The target was a Por secretion system C-terminal sorting domain-containing protein from Chitinophagaceae.

Target sequence: MHPGNIQLTLLNDGLDLLEVAVSKPGDLILKVLDVQGRIAKTIIEKVELGAQQLYLNMTDLNTGNYVLNAFIGGTFIQAIRFIKP

Starting minibinder sequence: DEELKEKFEEKLEEKLENKKDELEEEGEANVVVEIDEDDWVTVSLHRNKEEGTVKVWASLVGGGPDYFEAEFDADDEDLAEEIAEEVTEYIFSQ

Predicted starting complex, target first:
Amino acid sequence: MHPGNIQLTLLNDGLDLLEVAVSKPGDLILKVLDVQGRIAKTIIEKVELGAQQLYLNMTDLNTGNYVLNAFIGGTFIQAIRFIKP
Amino acid sequence: DEELKEKFEEKLEEKLENKKDELEEEGEANVVVEIDEDDWVTVSLHRNKEEGTVKVWASLVGGGPDYFEAEFDADDEDLAEEIAEEVTEYIFSQ
């Protein structure tokens, strides 16, 4: 069974929307990586089983390409690419 | 595309070697490797000191839910080479 999925939507108001669906409750660990693989930011949120919306503060990130790696309960969920304007 | 595959594997192995100390000290490390301008691979490594293993996840970024997952011996002298080989075979067999 797949542990979940994520979808990121960049917003104009300083926060970004993460839609997450997980197959188990627990700690959602989001690691934002730059193109060199360095961790630019780590976000940890407690999540419930199922679908949720989280608003992420990524205003401290410089313009550039990033990878968002997501884990739930120590299990990899997904990696997505985004561009911080 | 054998040339692209070989270049990717060499680049991945090099980046993994460069993360060896971080993995040991922090218990985890991450690598991002470009196949080309639009195709990226992320590799996440988590060390389990109790079992003496390194757990590895790798995926094509934005490529859907499928991912590589395996455990390696943390004390393997050729750890970076073995990880690079297995991840590369996974990525280029998809």

All structures and outcomes described here were predicted by computation, and none was measured in an experiment.

## Step 1: K19V

What K19V produced was essentially unaltered predicted binding. K19, in the binder's first helix, had only grazed Q36, G37 and R38 in a target loop, and the shorter valine made no steady contact. The lysine's reach and charge therefore seemed to contribute little. The swap was not kept, and the starting design remained the parent sequence, the one from which the next step was made.

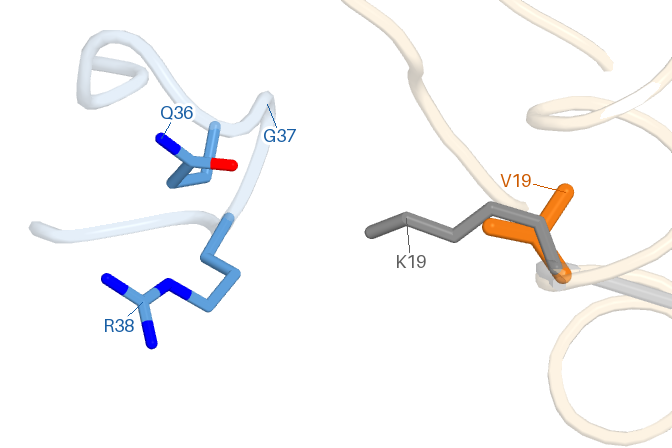
K19V beside target Q36, G37 and R38, with the old side chain in gray, the new one in orange and target residues in blue. The close-ups each come from a single predicted structure, whose polar contacts are dashed; the discussion ignores those that don't recur across predictions.

## Step 2: E28R

With E28R, predicted binding deteriorated sharply relative to the parent sequence. E28, on the binder's first strand, had formed a salt bridge with target K31, and the variant could not be placed on the target with confidence. The likely cause was the charge reversal, which would replace an attraction with repulsion between two positive side chains. Glutamate was retained.

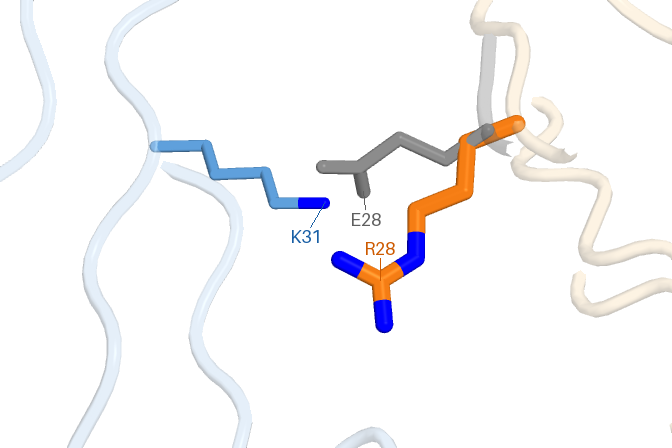
The E28R swap and target K31.

## Step 3: K19R/V32P/H46S

For predicted binding to the target, K19R/V32P/H46S was very harmful. In the parent sequence, V32 on the first strand lay against target L33 and V67, H46 on the second strand met target F71, and K19 skimmed a target loop. No reliable complex emerged for the variant, which was discarded. Proline was a natural suspect, since it lacks the amide hydrogen used in strand pairing, but its effect was not isolated.

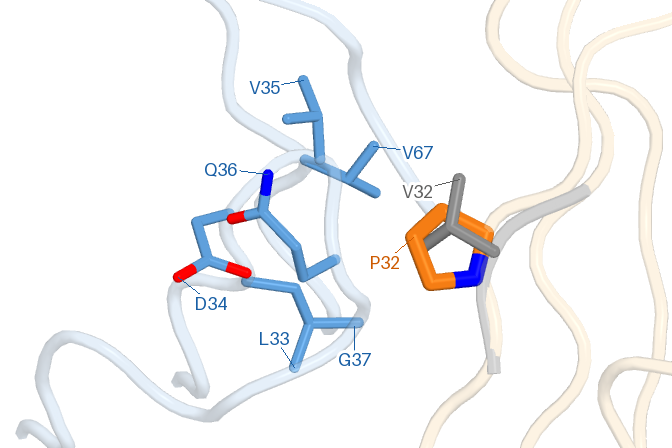
V32P with target L33, D34, V35, Q36, G37 and V67.

## Step 4: V61W

V61W produced far weaker predicted binding. From a binder loop, V61 had nestled among target V67, A79, I80 and R81, whereas the tryptophan variant had no dependable bound arrangement. A site that suited a compact, branched hydrophobic residue probably had no room for an indole ring. The parent sequence kept its valine.

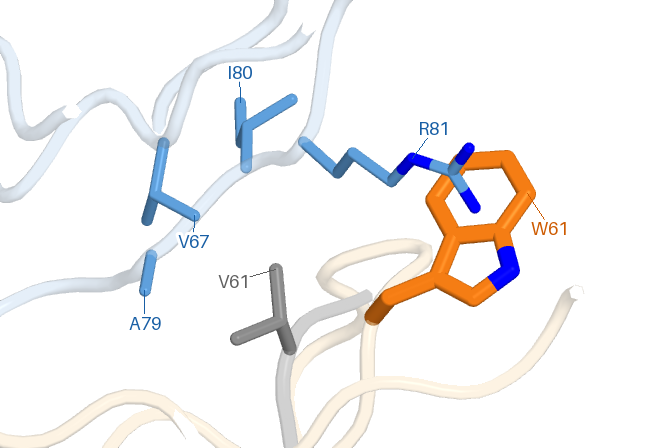
V61W among target V67, A79, I80 and R81.

## Step 5: E37D

After E37D, modelled binding persisted at about the level of the parent sequence. This binder loop residue made only glancing contact with target R81, whether as glutamate or as aspartate. Shortening a peripheral side chain while preserving its charge apparently mattered little, and the swap was not carried forward.

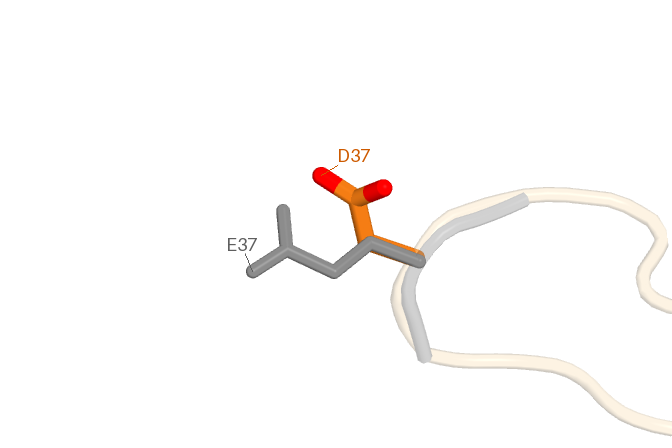
The E37D swap, with no target residue near enough to be drawn.

## Step 6: N30A

In terms of predicted binding, N30A was harmful. Position 30, on the binder's first strand, rested against target L33 both before and after the swap, so the contacts did not explain the loss. Asparagine may have offered a fuller fit or a useful polar group that alanine could not supply, and it was retained.

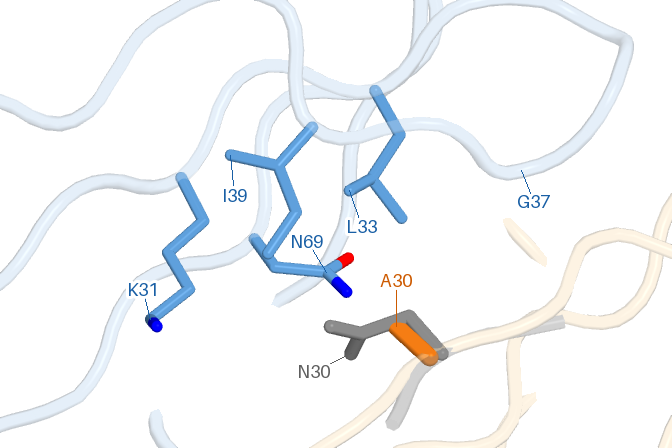
N30A with target K31, L33, G37, I39 and N69.

## Step 7: D38F

What D38F yielded was much the same computed binding. The aspartate, in a binder loop, had only brushed target R81, while the phenylalanine formed a backbone hydrogen bond to it. Such a bond requires no aromatic ring, and it may merely have offset the loss of a negative charge near the arginine. The parent sequence stood.

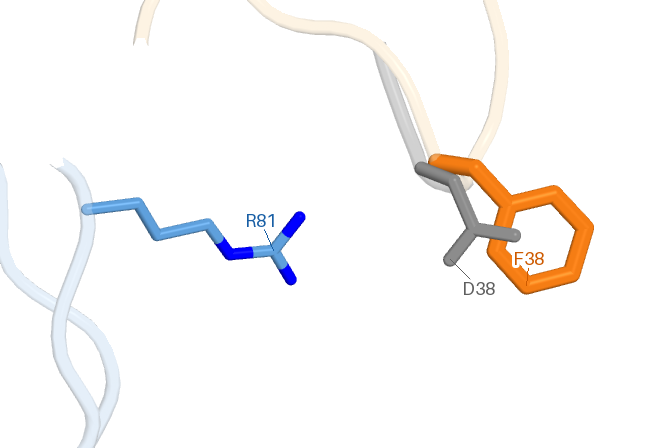
D38F next to target R81.

## Step 8: H46D

With H46D, predicted binding stayed roughly unchanged. The histidine on the binder's second strand had leaned against target F71, and aspartate kept no lasting contact with the target. That ring contact thus appeared dispensable, which also made H46S a less likely cause of the decline in step 3. The swap was not adopted.

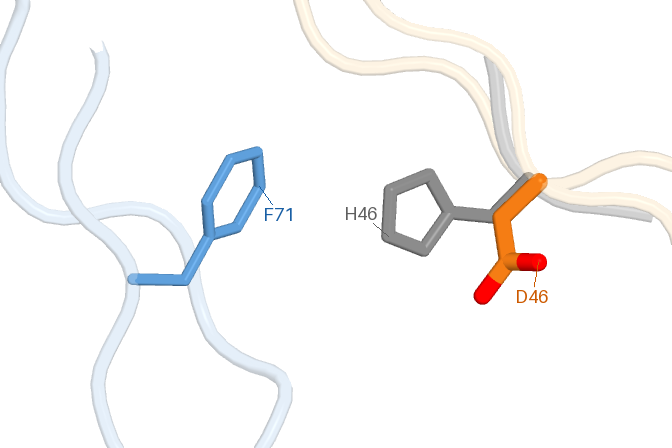
H46D and target F71.

## Step 9: W40T/T42A/P65L

For modelled binding, W40T/T42A/P65L was largely inconsequential. On the binder's second strand, W40 had covered target V35, N65, V67 and R81, whereas threonine offered a hydrogen bond to R81. Binder T42 had hydrogen-bonded to target N69, and alanine only skimmed V67 and A79. In a binder loop, L65 preserved the proline's backbone hydrogen bond and packing with target H2 and also reached Q78. Binder V32 lost contact with target V67.

Gains may have balanced losses, or the lost contacts may have been worth little. None of the swaps was kept.

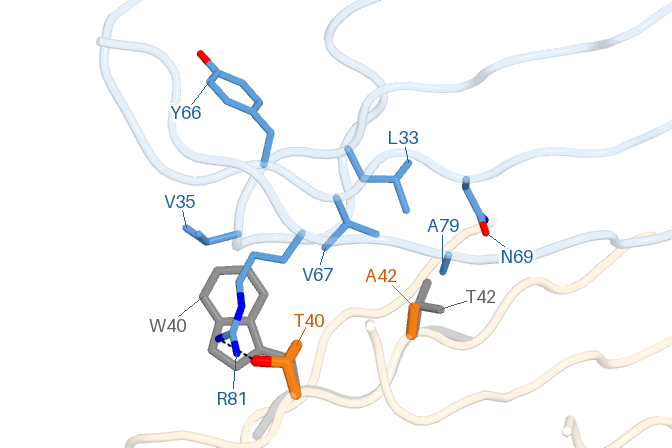
W40T/T42A with target L33, V35, Y66, V67, N69, A79 and R81.

## Step 10: D38E

D38E produced no appreciable change in predicted binding. Despite its extra length, glutamate in this binder loop remained at the fringe of target R81, as aspartate had. Taken with D38F, the result suggested a position fairly indifferent to its side chain. The parent sequence was left as it was.

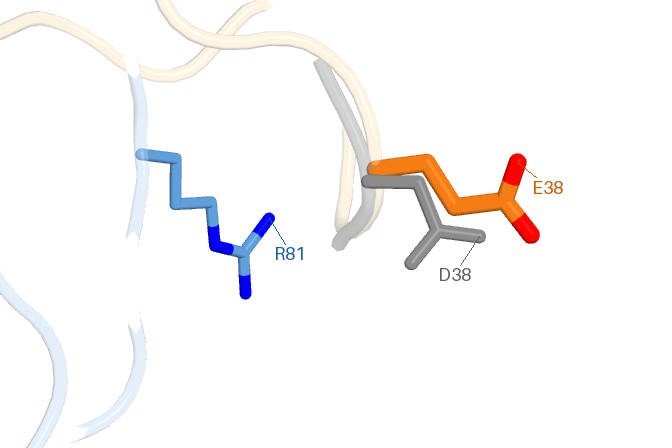
D38E alongside target R81.

## Step 11: G62L

Following G62L, computed binding held near that of the parent sequence. G62, in a binder loop, had shared a main-chain hydrogen bond with target A79, but leucine made no steady contact. Elsewhere, binder V32 parted from target V67 and binder T42 lost its hydrogen bond to target N69, while binder D38 gained a salt bridge with target R81. The new ion pair may have compensated for the losses. Leucine was not retained.

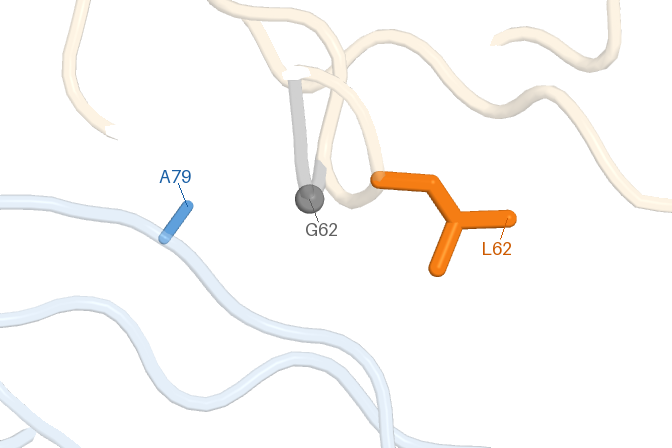
G62L near target A79.

## Step 12: W57F

For predicted binding to the target, W57F was beneficial. On the binder's third strand, phenylalanine lay against target F71 and F76, just as tryptophan had, while binder S44 lost its hydrogen bond to target N69. These contacts did not account for the gain, although a smaller, wholly nonpolar ring may have fitted the two target rings more comfortably. The variant became the parent sequence.

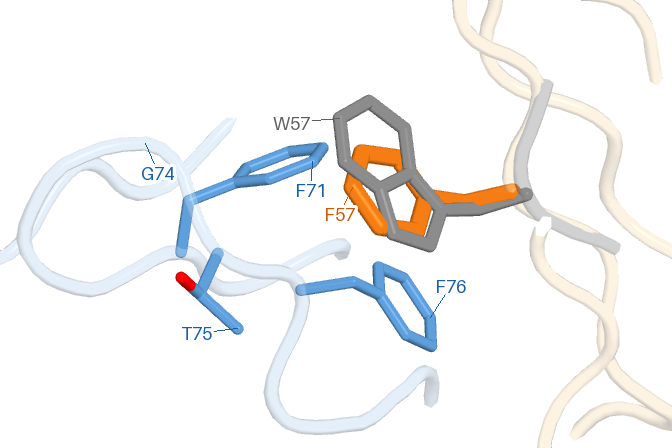
W57F with target F71, G74, T75 and F76.

## Step 13: V32R/V61I/G62A

What V32R/V61I/G62A produced was much weaker predicted binding. In the parent sequence, V32 touched target V67, V61 sat among target V67, A79, I80 and R81, and G62 bonded to the backbone of target A79. The variant could not be positioned reliably and was dropped. Arginine may have forced a charge onto a hydrophobic surface, or the two enlarged loop residues may have crowded the target, but these possibilities could not be separated.

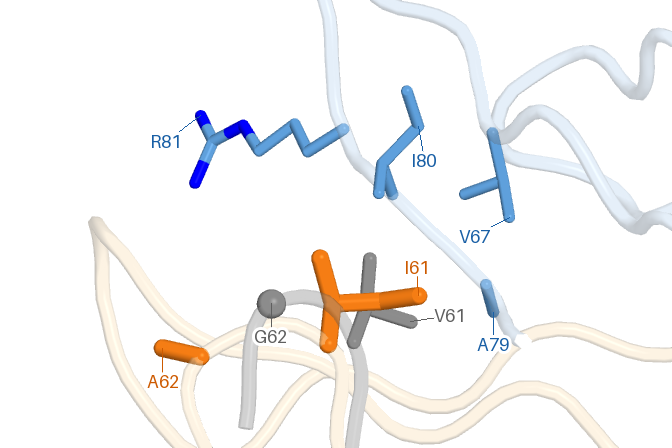
V61I/G62A, overlaid on the earlier design's pose, with target V67, A79, I80 and R81.

## Step 14: E86D

With E86D, expected binding remained about the same. Position 86 lay in the binder's second helix, and neither acid had any steady contact with the target. A conservative change outside the interface presumably had little to act on, and it was not carried forward.

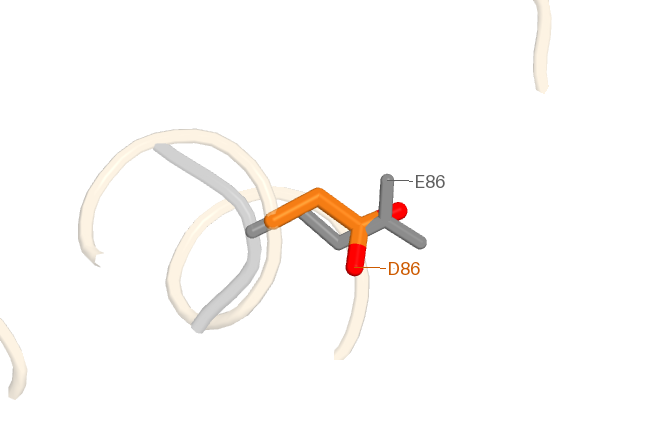
E86D, with no target residue within drawing distance.

## Step 15: W40F/H46L/Y67W

W40F/H46L/Y67W was detrimental to modelled binding. Binder F40 kept the tryptophan's contacts with target V35 and R81 but not those with N65 and V67, and binder L46 no longer engaged target F71. In a binder loop, W67 retained the tyrosine's contact with target F76 and added P3. Binder V32 shifted from target V67 to V35 and G37, and binder D38 gained a backbone hydrogen bond to target R81.

Reduced coverage of target V67 was not a sufficient explanation, because step 9 had tolerated a similar loss. No single swap could be blamed, and all were set aside.

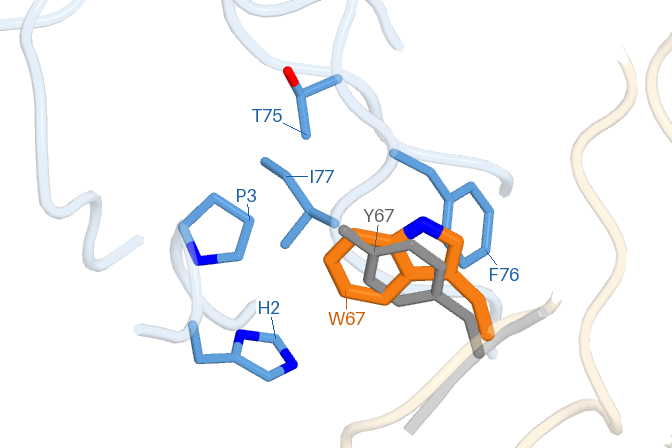
Y67W with target H2, P3, T75, F76 and I77.

## Step 16: G62D

G62D produced tighter predicted binding. Aspartate preserved the glycine's main-chain hydrogen bond with target A79, settled against target I80 and R81, and added a hydrogen bond to the backbone of R81. Since leucine here had brought no gain in an earlier parent sequence, the benefit probably came from a short hydrogen-bond acceptor rather than from bulk, perhaps helped by its negative charge near the arginine. The swap joined W57F in the parent sequence.

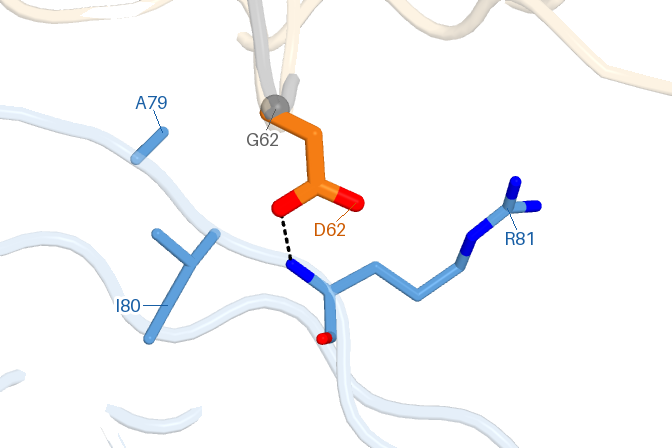
G62D beside target A79, I80 and R81.

## Step 17: S44A/S59A/P65G

With S44A/S59A/P65G, predicted binding improved over the parent sequence. A44, on the binder's second strand, grazed target N69 and F71, and A59, on the third, rested against target F76, both as the serines had. In the binder loop, the proline's packing against target H2 gave way to a backbone hydrogen bond from glycine. Binder T42 gained contact with target A79, while binder D62 stopped packing against target R81.

Removing hydroxyls beside aromatic rings may have lowered the cost of burial, and glycine may have let the loop relax, but the credit belonged to the combination. All three swaps were carried forward.

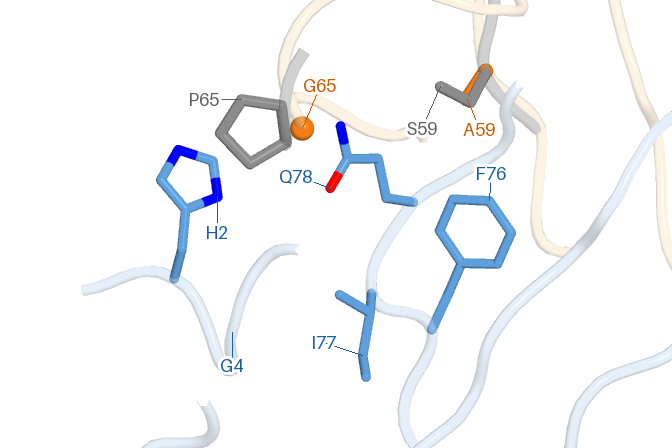
S59A/P65G with target H2, G4, F76, I77 and Q78.

## Step 18: G63A

For computed binding, G63A was of little consequence. The glycine, in a binder loop, had been in marginal contact with target A79, and alanine had no steady partner, although binder D62 regained its packing against target R81. These adjustments were apparently too small to matter, and the swap was not kept.

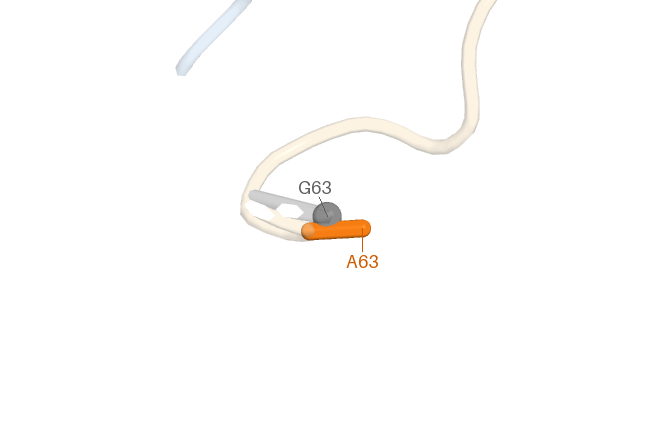
G63A, with no target residue close enough to appear.

## Step 19: K15L/K19E/V32L

What K15L/K19E/V32L gave was practically unaltered predicted binding. In the binder's first helix, the swaps removed the faint contacts of K15 with target V35 and of K19 with target Q36, G37 and R38. Binder L32 reached target L33, V35 and G37 as well as the valine's partner, V67. Binder F57 gained contact with target T75, whereas binder N30 lost target G37 and binder W40 lost target N65.

A larger aliphatic residue was thus accommodated at position 32 in this combination, but the wider contact came with no net benefit. The parent sequence was retained.

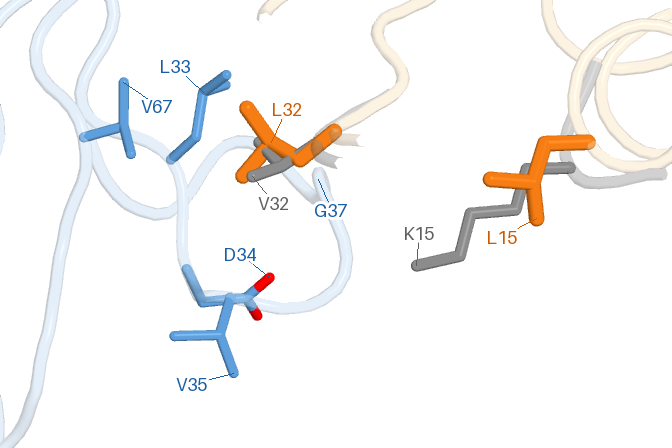
K15L/V32L with target L33, D34, V35, G37 and V67.

## The resulting design and the target's preferences

The best design was the one reached in step 17, which carried S44A/W57F/S59A/G62D/P65G. It was predicted to bind far better than the starting design, and its interface was modelled with confidence.

Final sequence: DEELKEKFEEKLEEKLENKKDELEEEGEANVVVEIDEDDWVTVALHRNKEEGTVKVFAALVDGGGDYFEAEFDADDEDLAEEIAEEVTEYIFSQ

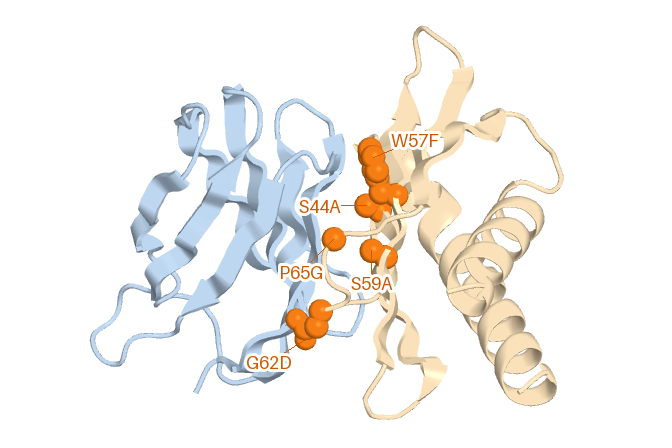
The whole final complex, with the target in pale blue, the binder in pale orange and side chains that differ from the start as orange spheres.

The predictions favored a binder that covered the target's largely hydrophobic strands with moderately sized side chains and met nearby polar groups with suitable partners. Single swaps supported an acid at binder position 28 opposite target K31, asparagine over alanine at position 30 beside target L33, and a compact valine at position 61 among target V67, A79, I80 and R81. They also favored phenylalanine over tryptophan at position 57, against target F71 and F76, and aspartate at position 62, hydrogen-bonded to the target backbone at A79 and R81.

Combined swaps gave less direct support for alanines at binder positions 44 and 59 together with glycine at 65, and for valine or leucine at 32. Binder W40, T42 and H46 remained in the interface, although each had been replaced in some variant without net predicted cost. Binder Y67 lay against target F76 and binder D66 hydrogen-bonded to target H2, but neither was tested alone. Binder positions 15, 19, 37, 38, 63 and 86 appeared to offer little leverage.

Above all, the predictions argued against a positive charge at binder position 28 and a bulky ring at 61 and, less certainly, against proline or arginine at 32. They favored matched size and polarity over simply touching more of the target.